# Editing a minibinder against a bacterial HotDog domain protein

The target is a bacterial acyl-CoA thioesterase-like N-terminal HotDog domain-containing protein: MHEFNPFSINKPKFLDILGFSDFNLDKDNKTLELKFNASVDLTHSNDTIVQGGFVTAMLDSCMAQLVLALTNGQVNPLTLDINVQFLRPCTVGEILVRAKYIKEGRTIAYTSAELFQNNKIVASATATSKLV

The starting binder is an 87-residue helical protein: SLSYPQRFDLFATEVIGEAQEKIDELKRTGKGSDPQLAKLTAIKADMKQVQADTRAAAAKPHPNAFLLMAFAQQFNKLIRKFKAAAA

In silico complex, binder last:
């Protein structure tokens, strides 16, 4: 018995730009983790600090993908708002994002996500998404 | 060429067949205990369920790549579980 390569799927190109490398879906705890390897292409400040818009995109995509995964693609979450707190500079290298529900409504989902680097929280977000 | 869900489905069919062959071998040779055979049979049933869930997810109008990848990862975990129980 050999294993199947889960990553042999065509993925949205923006995930490659962000450096997406791995994920872990925990259906029992209703959490999704995404891993990114941020390249210098995402940086400012002399190629040292990942631009906040890309950090926001990593957080948003994790929350949106959580909803898609737990609803088996029955609904498409459209982000209505996202609030991000940038707590620490994000640097080149490995990034972990973890998302969960705050509240799972019928037409609206409320989610949160935290972004970690070197086992320290770098950013946190909340989002409201319309379920269509 | 075959889509990702089609490639996974052929792969899953092959692995489930290999699981059945191992169960049949243990029954035929008398080397499998009843608890071991029951556990192997339950894992094979879980493999079939993941294959069915993948088919259902792939048939949706807007299949989600992360969901399809998650099912493939879940199936790989079942392969590891089957190998451990069959040792």
């Amino acid at each position: 018995m050999h294993e199947f390569n889960p990553f042999s799927i065509n993925k949205p190109k923006f995930l490659d730009i962000l450096g997406f490398s791995d994920f872990n879906l925990d259906k029992d705890n209703k959490t999704l983790e995404l891993k990114f390897n941020a390249s210098v292409d995402l940086t400012h400040s002399n190629d040292t600090i990942v631009q906040g818009g890309f950090v926001t995109a990593m957080l948003d995509s994790c929350m949106a993908q959580l909803v898609l995964a737990l609803t088996n693609g029955q609904v498409n979450p459209l982000t209505l708002d996202i609030n991000v707190q940038f707590l620490r500079p994000c640097t080149v290298g490995e990034i972990l994002v973890r998302a969960k529900y705050i509240k799972e409504g019928r037409t609206i989902a409320y989610t949160s996500a935290e972004l970690f680097q070197n086992n320290k929280i770098v950013a946190s977000a909340t989002a409201t998404s319309k379920l269509v | 060429s075959l889509s990702y869900p089609q490639r996974f489905d052929l792969f899953a069919t092959e692995v489930i067949g290999e699981a059945q062959e191992k169960i049949d071998e243990l029954k035929r040779t008398g080397k499998g205990s009843d608890p071991q055979l029951a556990k192997l049979t339950a894992i094979k049933a879980d493999m079939k369920q993941v294959q069915a869930d993948t088919r259902a997810a792939a048939a949706k109008p807007h299949p989600n790549a992360f969901l399809l990848m998650a099912f493939a990862q879940q199936f790989n975990k079942l392969i590891r579980k089957f190998k451990a129980a069959a040792a």

The site has two parts. The target's N-terminal loop, from Met1 to Lys11, runs along the binder's first and third helices. Beside it, target Leu15, Phe20, Phe23 and Leu34 form a hydrophobic patch that meets the beginning of the third helix.

All structures and binding effects here are model predictions, and experiments might show something different. Each design is compared with the parent sequence, meaning the best one so far.

## 1. A72W and N76K

With A72W and N76K together, the modelled interaction gets much weaker. In the parent, binder Ala72 sits against target Phe4 and Pro6, while binder Asn76 touches Glu3 and hydrogen-bonds to the Phe4 backbone. The edited binder has no reliable pose. An indole may be too large here, or lysine may fail to replace the amide's bond, and the pair cannot tell us which.

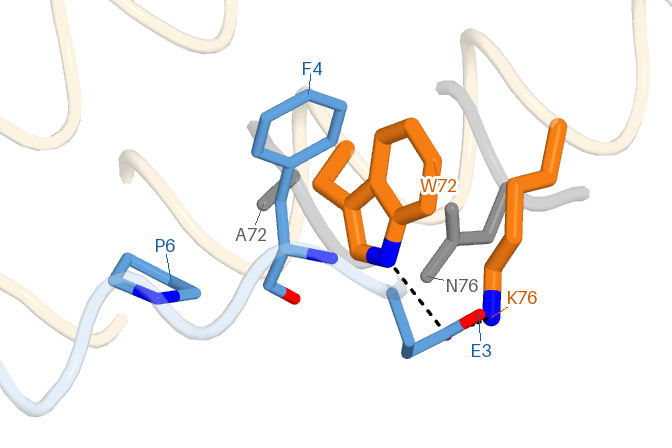
A72W and N76K beside target Glu3, Phe4 and Pro6, with old side chains in gray, new ones in orange and target residues in blue. Here and below, any dashes link polar atoms that lie close in one sampled model; the text counts only contacts that most of the models share.

## 2. A72L

A72L alone is inferior by the score, and again the binder cannot be placed with confidence. Leucine is hydrophobic and suits a helix, so size is the likely problem. The target's Phe4 and Pro6 seem to leave room for little more than a methyl group.

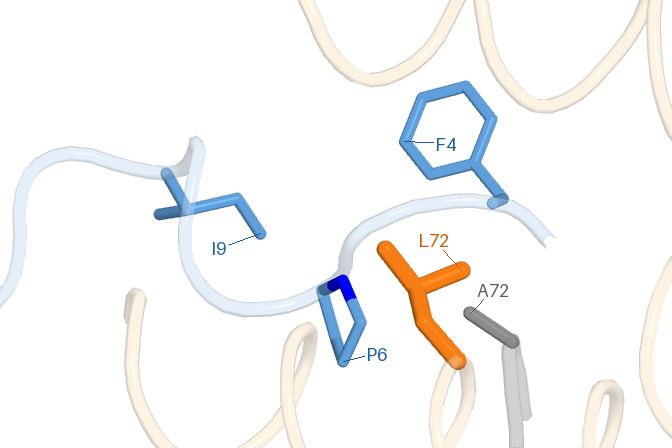
A72L with target Phe4, Pro6 and Ile9.

## 3. E18D and K60R

Combining E18D and K60R leaves the score essentially unchanged, and the parent sequence stays. In the binder's first helix, the shorter Asp18 nearly loses the contact that glutamate makes with target Met1. Binder Lys60, in a loop, only grazes the target, whereas arginine rests on target Gly73 and bonds to its backbone. These changes may cancel, or both may matter little.

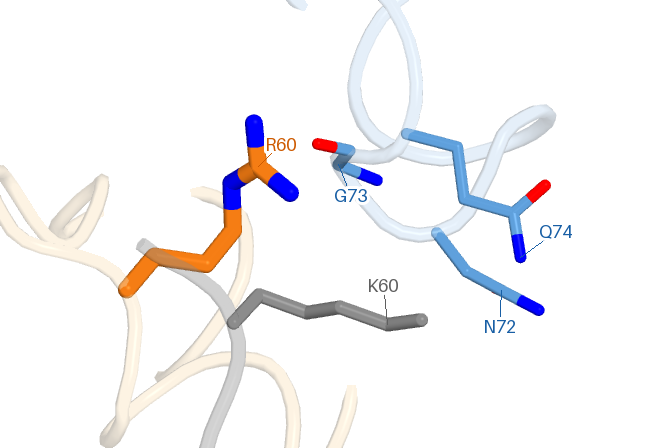
K60R near target Asn72, Gly73 and Gln74.

## 4. F8V

F8V makes the modelled interaction weaker. Valine still touches target Phe4, as the first-helix phenylalanine does, but nearby binder Tyr4 loses its contacts with target Pro6 and Ser8. New contacts from the third helix do not compensate. The large ring probably helps hold the target's loop in register.

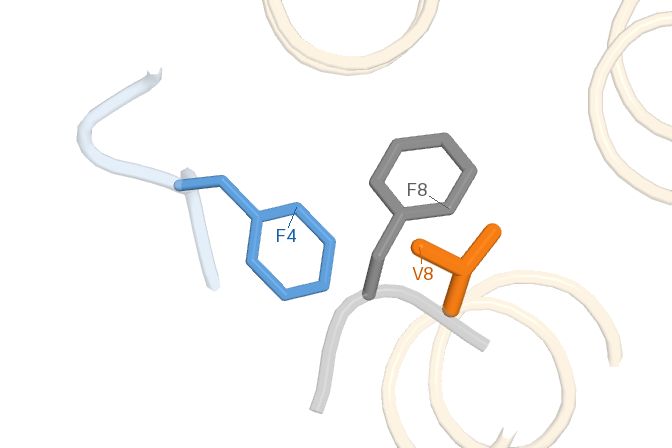
F8V against target Phe4.

## 5. M69I

The M69I design is inferior by the score. Binder Met69 bridges the two parts of the site, reaching target Pro6, Phe7, Ile9, Lys11, Phe20 and Phe23. With isoleucine, no dependable pose emerges. A flexible, unbranched chain can presumably thread among these residues in a way that a shorter, β-branched one cannot.

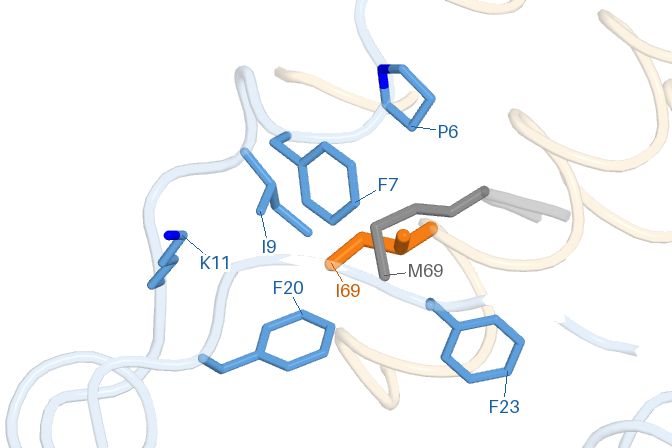
M69I among target Pro6, Phe7, Ile9, Lys11, Phe20 and Phe23.

## 6. L67F and R80A

Pairing L67F with R80A weakens the modelled interaction. At opposite ends of the third helix, binder Leu67 lies against target Asn72 and binder Arg80 forms a salt bridge with target Glu3. Alanine cannot make that bridge, and phenylalanine may crowd its neighbours. The new pose is uncertain, and either edit could be responsible.

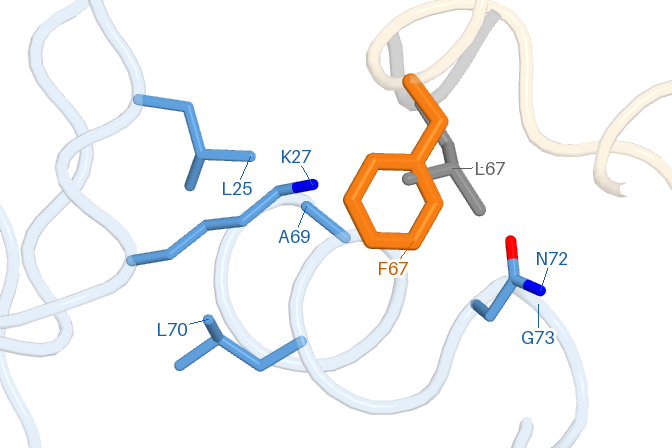
L67F near target Leu25, Lys27, Ala69 and Asn72.

## 7. A65G and A70K

A65G with A70K gives a design that is inferior by the score. The two binder alanines touch target Ile9 and Phe23, respectively. Glycine removes a methyl group and tends to loosen a helix, while lysine brings a charge to the hydrophobic patch. Both are plausible costs, though the binder's placement is too uncertain to confirm either.

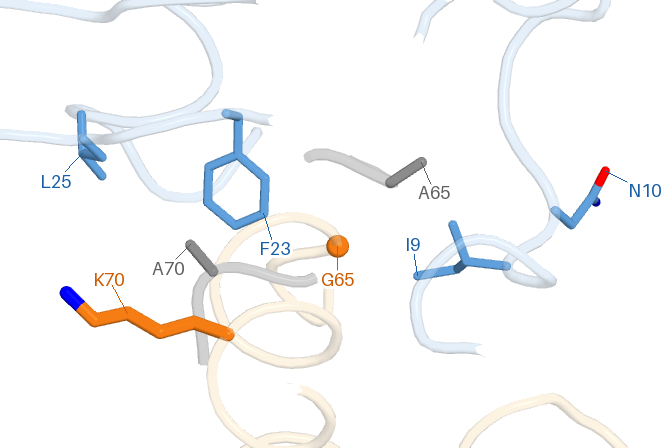
A70K and A65G with target Ile9, Asn10, Phe23 and Leu25.

## 8. Y4L and K83E

With Y4L and K83E, the modelled interaction gets much stronger, and this becomes the parent sequence. The contacts do little to explain why. Binder Leu4 keeps target Ser8 and Ile9 but gives up the tyrosine's contacts with Phe4 and Pro6, and binder Arg7 loses its hold on the loop. The third helix gains a few contacts, including one from Ala65 to target Pro12.

Binder Glu83, like the lysine before it, hydrogen-bonds to the backbone of target Met1. An acid may suit the target's positively charged amino terminus better, but this design alone cannot separate the two edits.

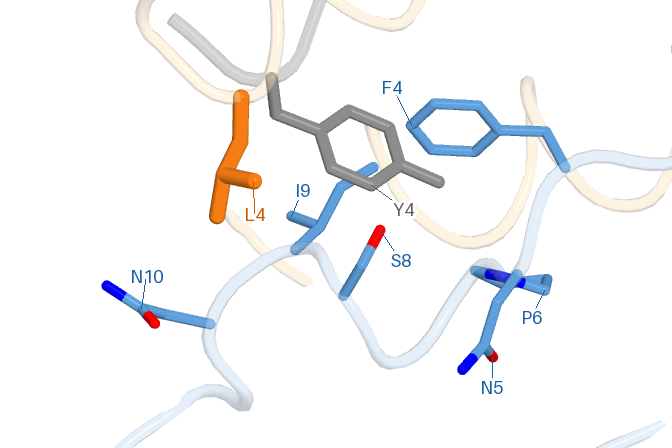
Y4L along the target loop from Phe4 to Asn10.

## 9. A65V

A65V is far inferior by the score. Binder residue 65 trades its contact with target Pro12 for Ile9 and Lys11. Further along the helix, binder Leu68 loses target Ile9, and binder Gln73 loses a hydrogen bond to the Phe23 backbone. The branched side chain seems to shift how the helix sits, despite making more contacts itself.

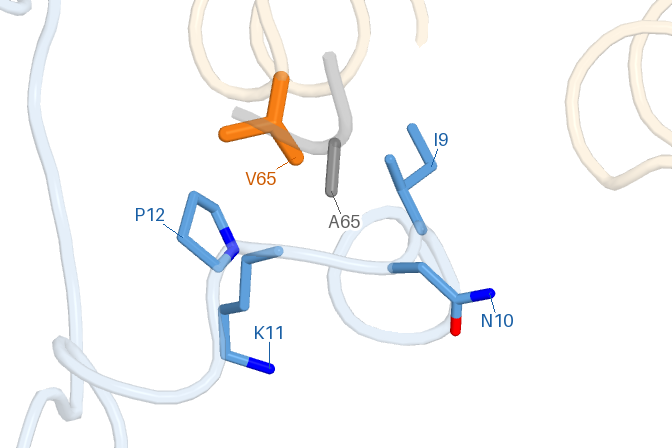
A65V beside target Ile9, Asn10, Lys11 and Pro12.

## 10. L4Y

L4Y, which restores the original tyrosine, strengthens the modelled interaction and is carried forward. Where leucine reaches only target Ser8 and Ile9, tyrosine also covers Phe4 and Pro6 and bonds to the Pro6 backbone. Binder Arg7 recovers its contact with Phe4 and its hydrogen bonds to Ser8.

The new parent differs from the start only by K83E. That edit therefore accounts for the gain in design 8, which comes in spite of the leucine.

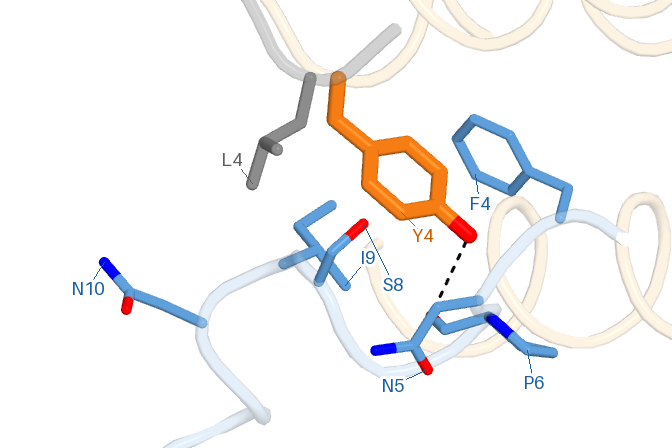
L4Y with target Phe4, Pro6, Ser8 and Ile9.

## 11. F66Y and E83Y

F66Y and E83Y together make the modelled interaction much weaker. In the hydrophobic patch, binder Tyr66 keeps target Phe23 and Gln65 and picks up Leu15, but loses the phenylalanine's contacts with Phe20, Leu32 and Leu34. Burying a hydroxyl there may be costly. Binder Tyr83 loses the bond to Met1 and finds no stable partner, so either edit could explain the drop.

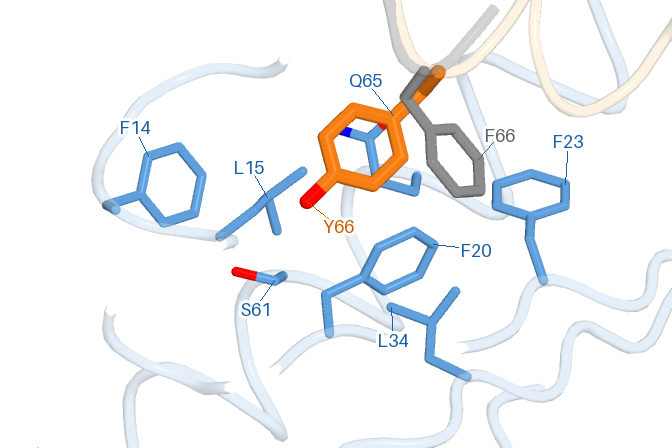
F66Y among target Leu15, Phe20, Phe23, Leu34 and Gln65.

## 12. L68E

By the score, L68E is far inferior. At this third-helix position, leucine and glutamate both merely brush target Ile9, so direct contacts explain little. Further along, binder Gln73 and Gln74 lose their hydrogen bonds to the target's Leu25 backbone. The leucine may support the binder's own packing, or a charge may be unwelcome so close to Ile9.

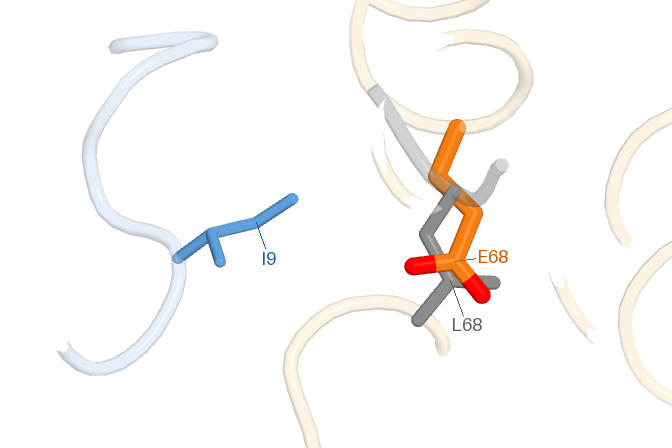
L68E near target Ile9.

## 13. A70H and Q73K

The design with A70H and Q73K is superior by the score and becomes the parent sequence. Binder Ala70 hardly reaches the target, whereas histidine lies against Phe23 and Leu25 and bonds to the Leu25 backbone, a bond previously made by binder Gln73.

Binder Lys73 keeps the glutamine's bond to the Phe23 backbone, lays its chain along target Pro6, Phe7 and Phe23, and forms a salt bridge with Asp22. Both side chains offer a nonpolar surface and a polar group, which suits the edge of a strand. The credit belongs to the pair, as neither is tested alone.

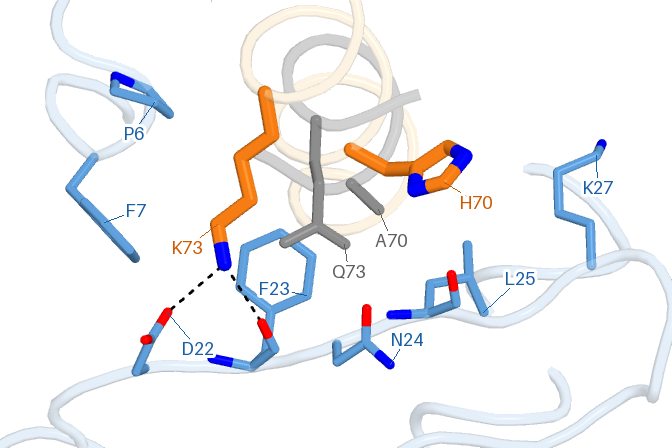
Q73K and A70H with target Pro6, Phe7, Asp22, Phe23 and Leu25.

## 14. E14D and A57Y

After E14D and A57Y, the modelled interaction is much weaker. Binder Glu14 only skims target His2, and aspartate makes no lasting contact. In the second helix, Ala57 bonds to target Asn72 through its backbone; tyrosine leans on Asn72 but loses that bond. Binder Lys60 and Pro61 also lose target Gln74. The ring may push this target loop away, although E14D could contribute.

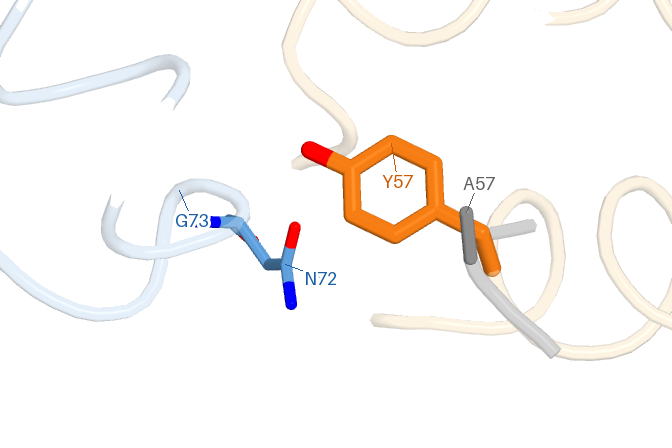
A57Y beside target Asn72 and Gly73.

## 15. Y4V and I79L

Y4V combined with I79L is far inferior by the score. Binder Leu79, in the third helix, makes fuller contact with target Met1 and Glu3 than isoleucine does. Binder Val4, however, loses both the packing and the hydrogen bond at target Pro6, and binder Arg7 again lets go of Phe4 and Ser8. The resemblance to Leu4 makes valine the likelier cause.

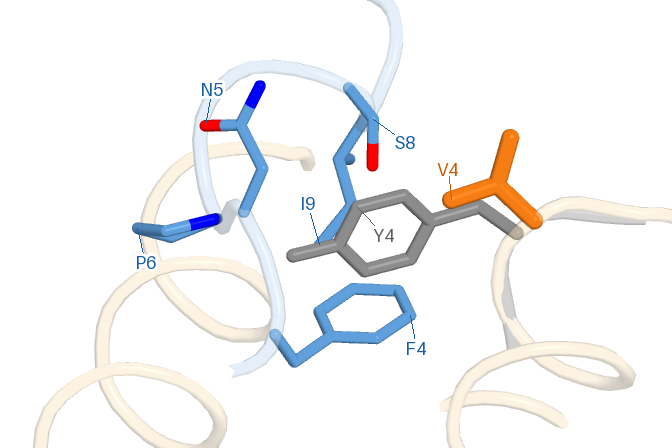
Y4V with target Phe4, Pro6, Ser8 and Ile9.

## 16. F8M and L67Q

The modelled interaction gets weaker with F8M and L67Q. Binder Met8 still touches target Phe4, and binder Gln67 keeps target Asn72 while adding a hydrogen bond to the Ala69 backbone. Elsewhere, binder Glu18 and Glu83 lose their packing against Met1, and binder Lys73 loses Phe7. As in design 4, removing the ring may unsettle the target's loop, but the glutamine's share is unknown.

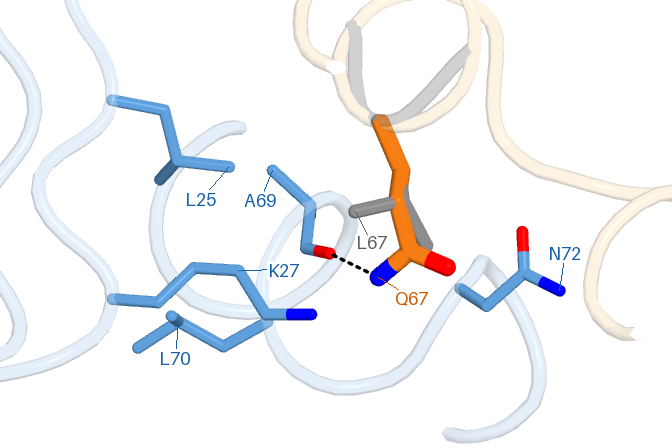
L67Q near target Leu25, Lys27, Ala69 and Asn72.

## 17. Y4V

Y4V on its own makes the modelled interaction much weaker. Valine retains target Phe4, Ser8 and Ile9, but the Pro6 contacts disappear, along with binder Arg7's bonds to Ser8. This edit is thus enough to explain the loss in design 15. Tyrosine apparently both grips the loop and helps position it for the arginine.

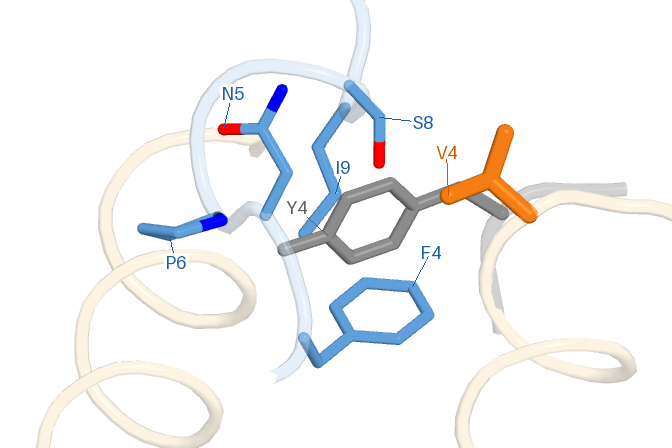
Y4V alone beside target Phe4, Pro6, Ser8 and Ile9.

## The best design

The best is design 13, carrying A70H, Q73K and K83E. It is far superior to the start by the score, and its interface is predicted with confidence.

Its sequence is: SLSYPQRFDLFATEVIGEAQEKIDELKRTGKGSDPQLAKLTAIKADMKQVQADTRAAAAKPHPNAFLLMHFAKQFNKLIRKFEAAAA

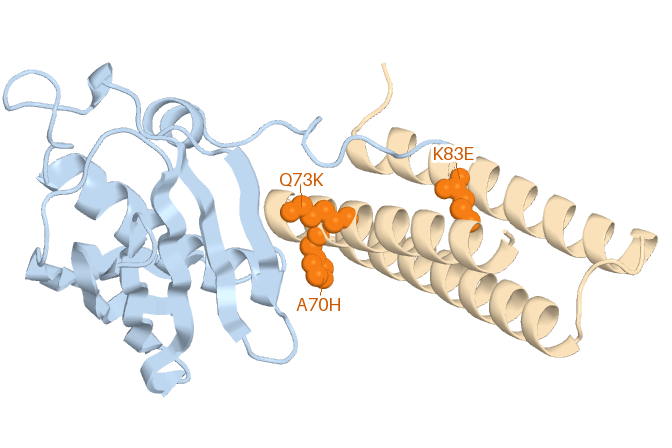
The whole final complex, with the target in pale blue, the binder in pale orange and the side chains that differ from the start as orange spheres.

## What this target wants

Along the target's N-terminal loop, the predictions favor tyrosine at binder position 4, working with Arg7, and phenylalanine at position 8. They prefer glutamate to lysine at position 83, next to target Met1. Binder Asn76 and Arg80 supply polar contacts with target Phe4 and Glu3, though neither is tested alone.

At the hydrophobic patch, the predictions favor the flexible binder Met69 and, less certainly, a plain phenyl ring at position 66. At its rim, they favor binder His70 and Lys73 as a pair, combining packing with bonds to the exposed strand backbone and to target Asp22.

The edits to avoid, by these predictions, are larger side chains in place of binder Ala65 and Ala72, β-branched residues at 4, 8 and 69, and an acid at 68. Bulk at 57 is also suspect. An extra contact at the edited position is no guarantee of a better score, since several such designs lose contacts elsewhere along the interface.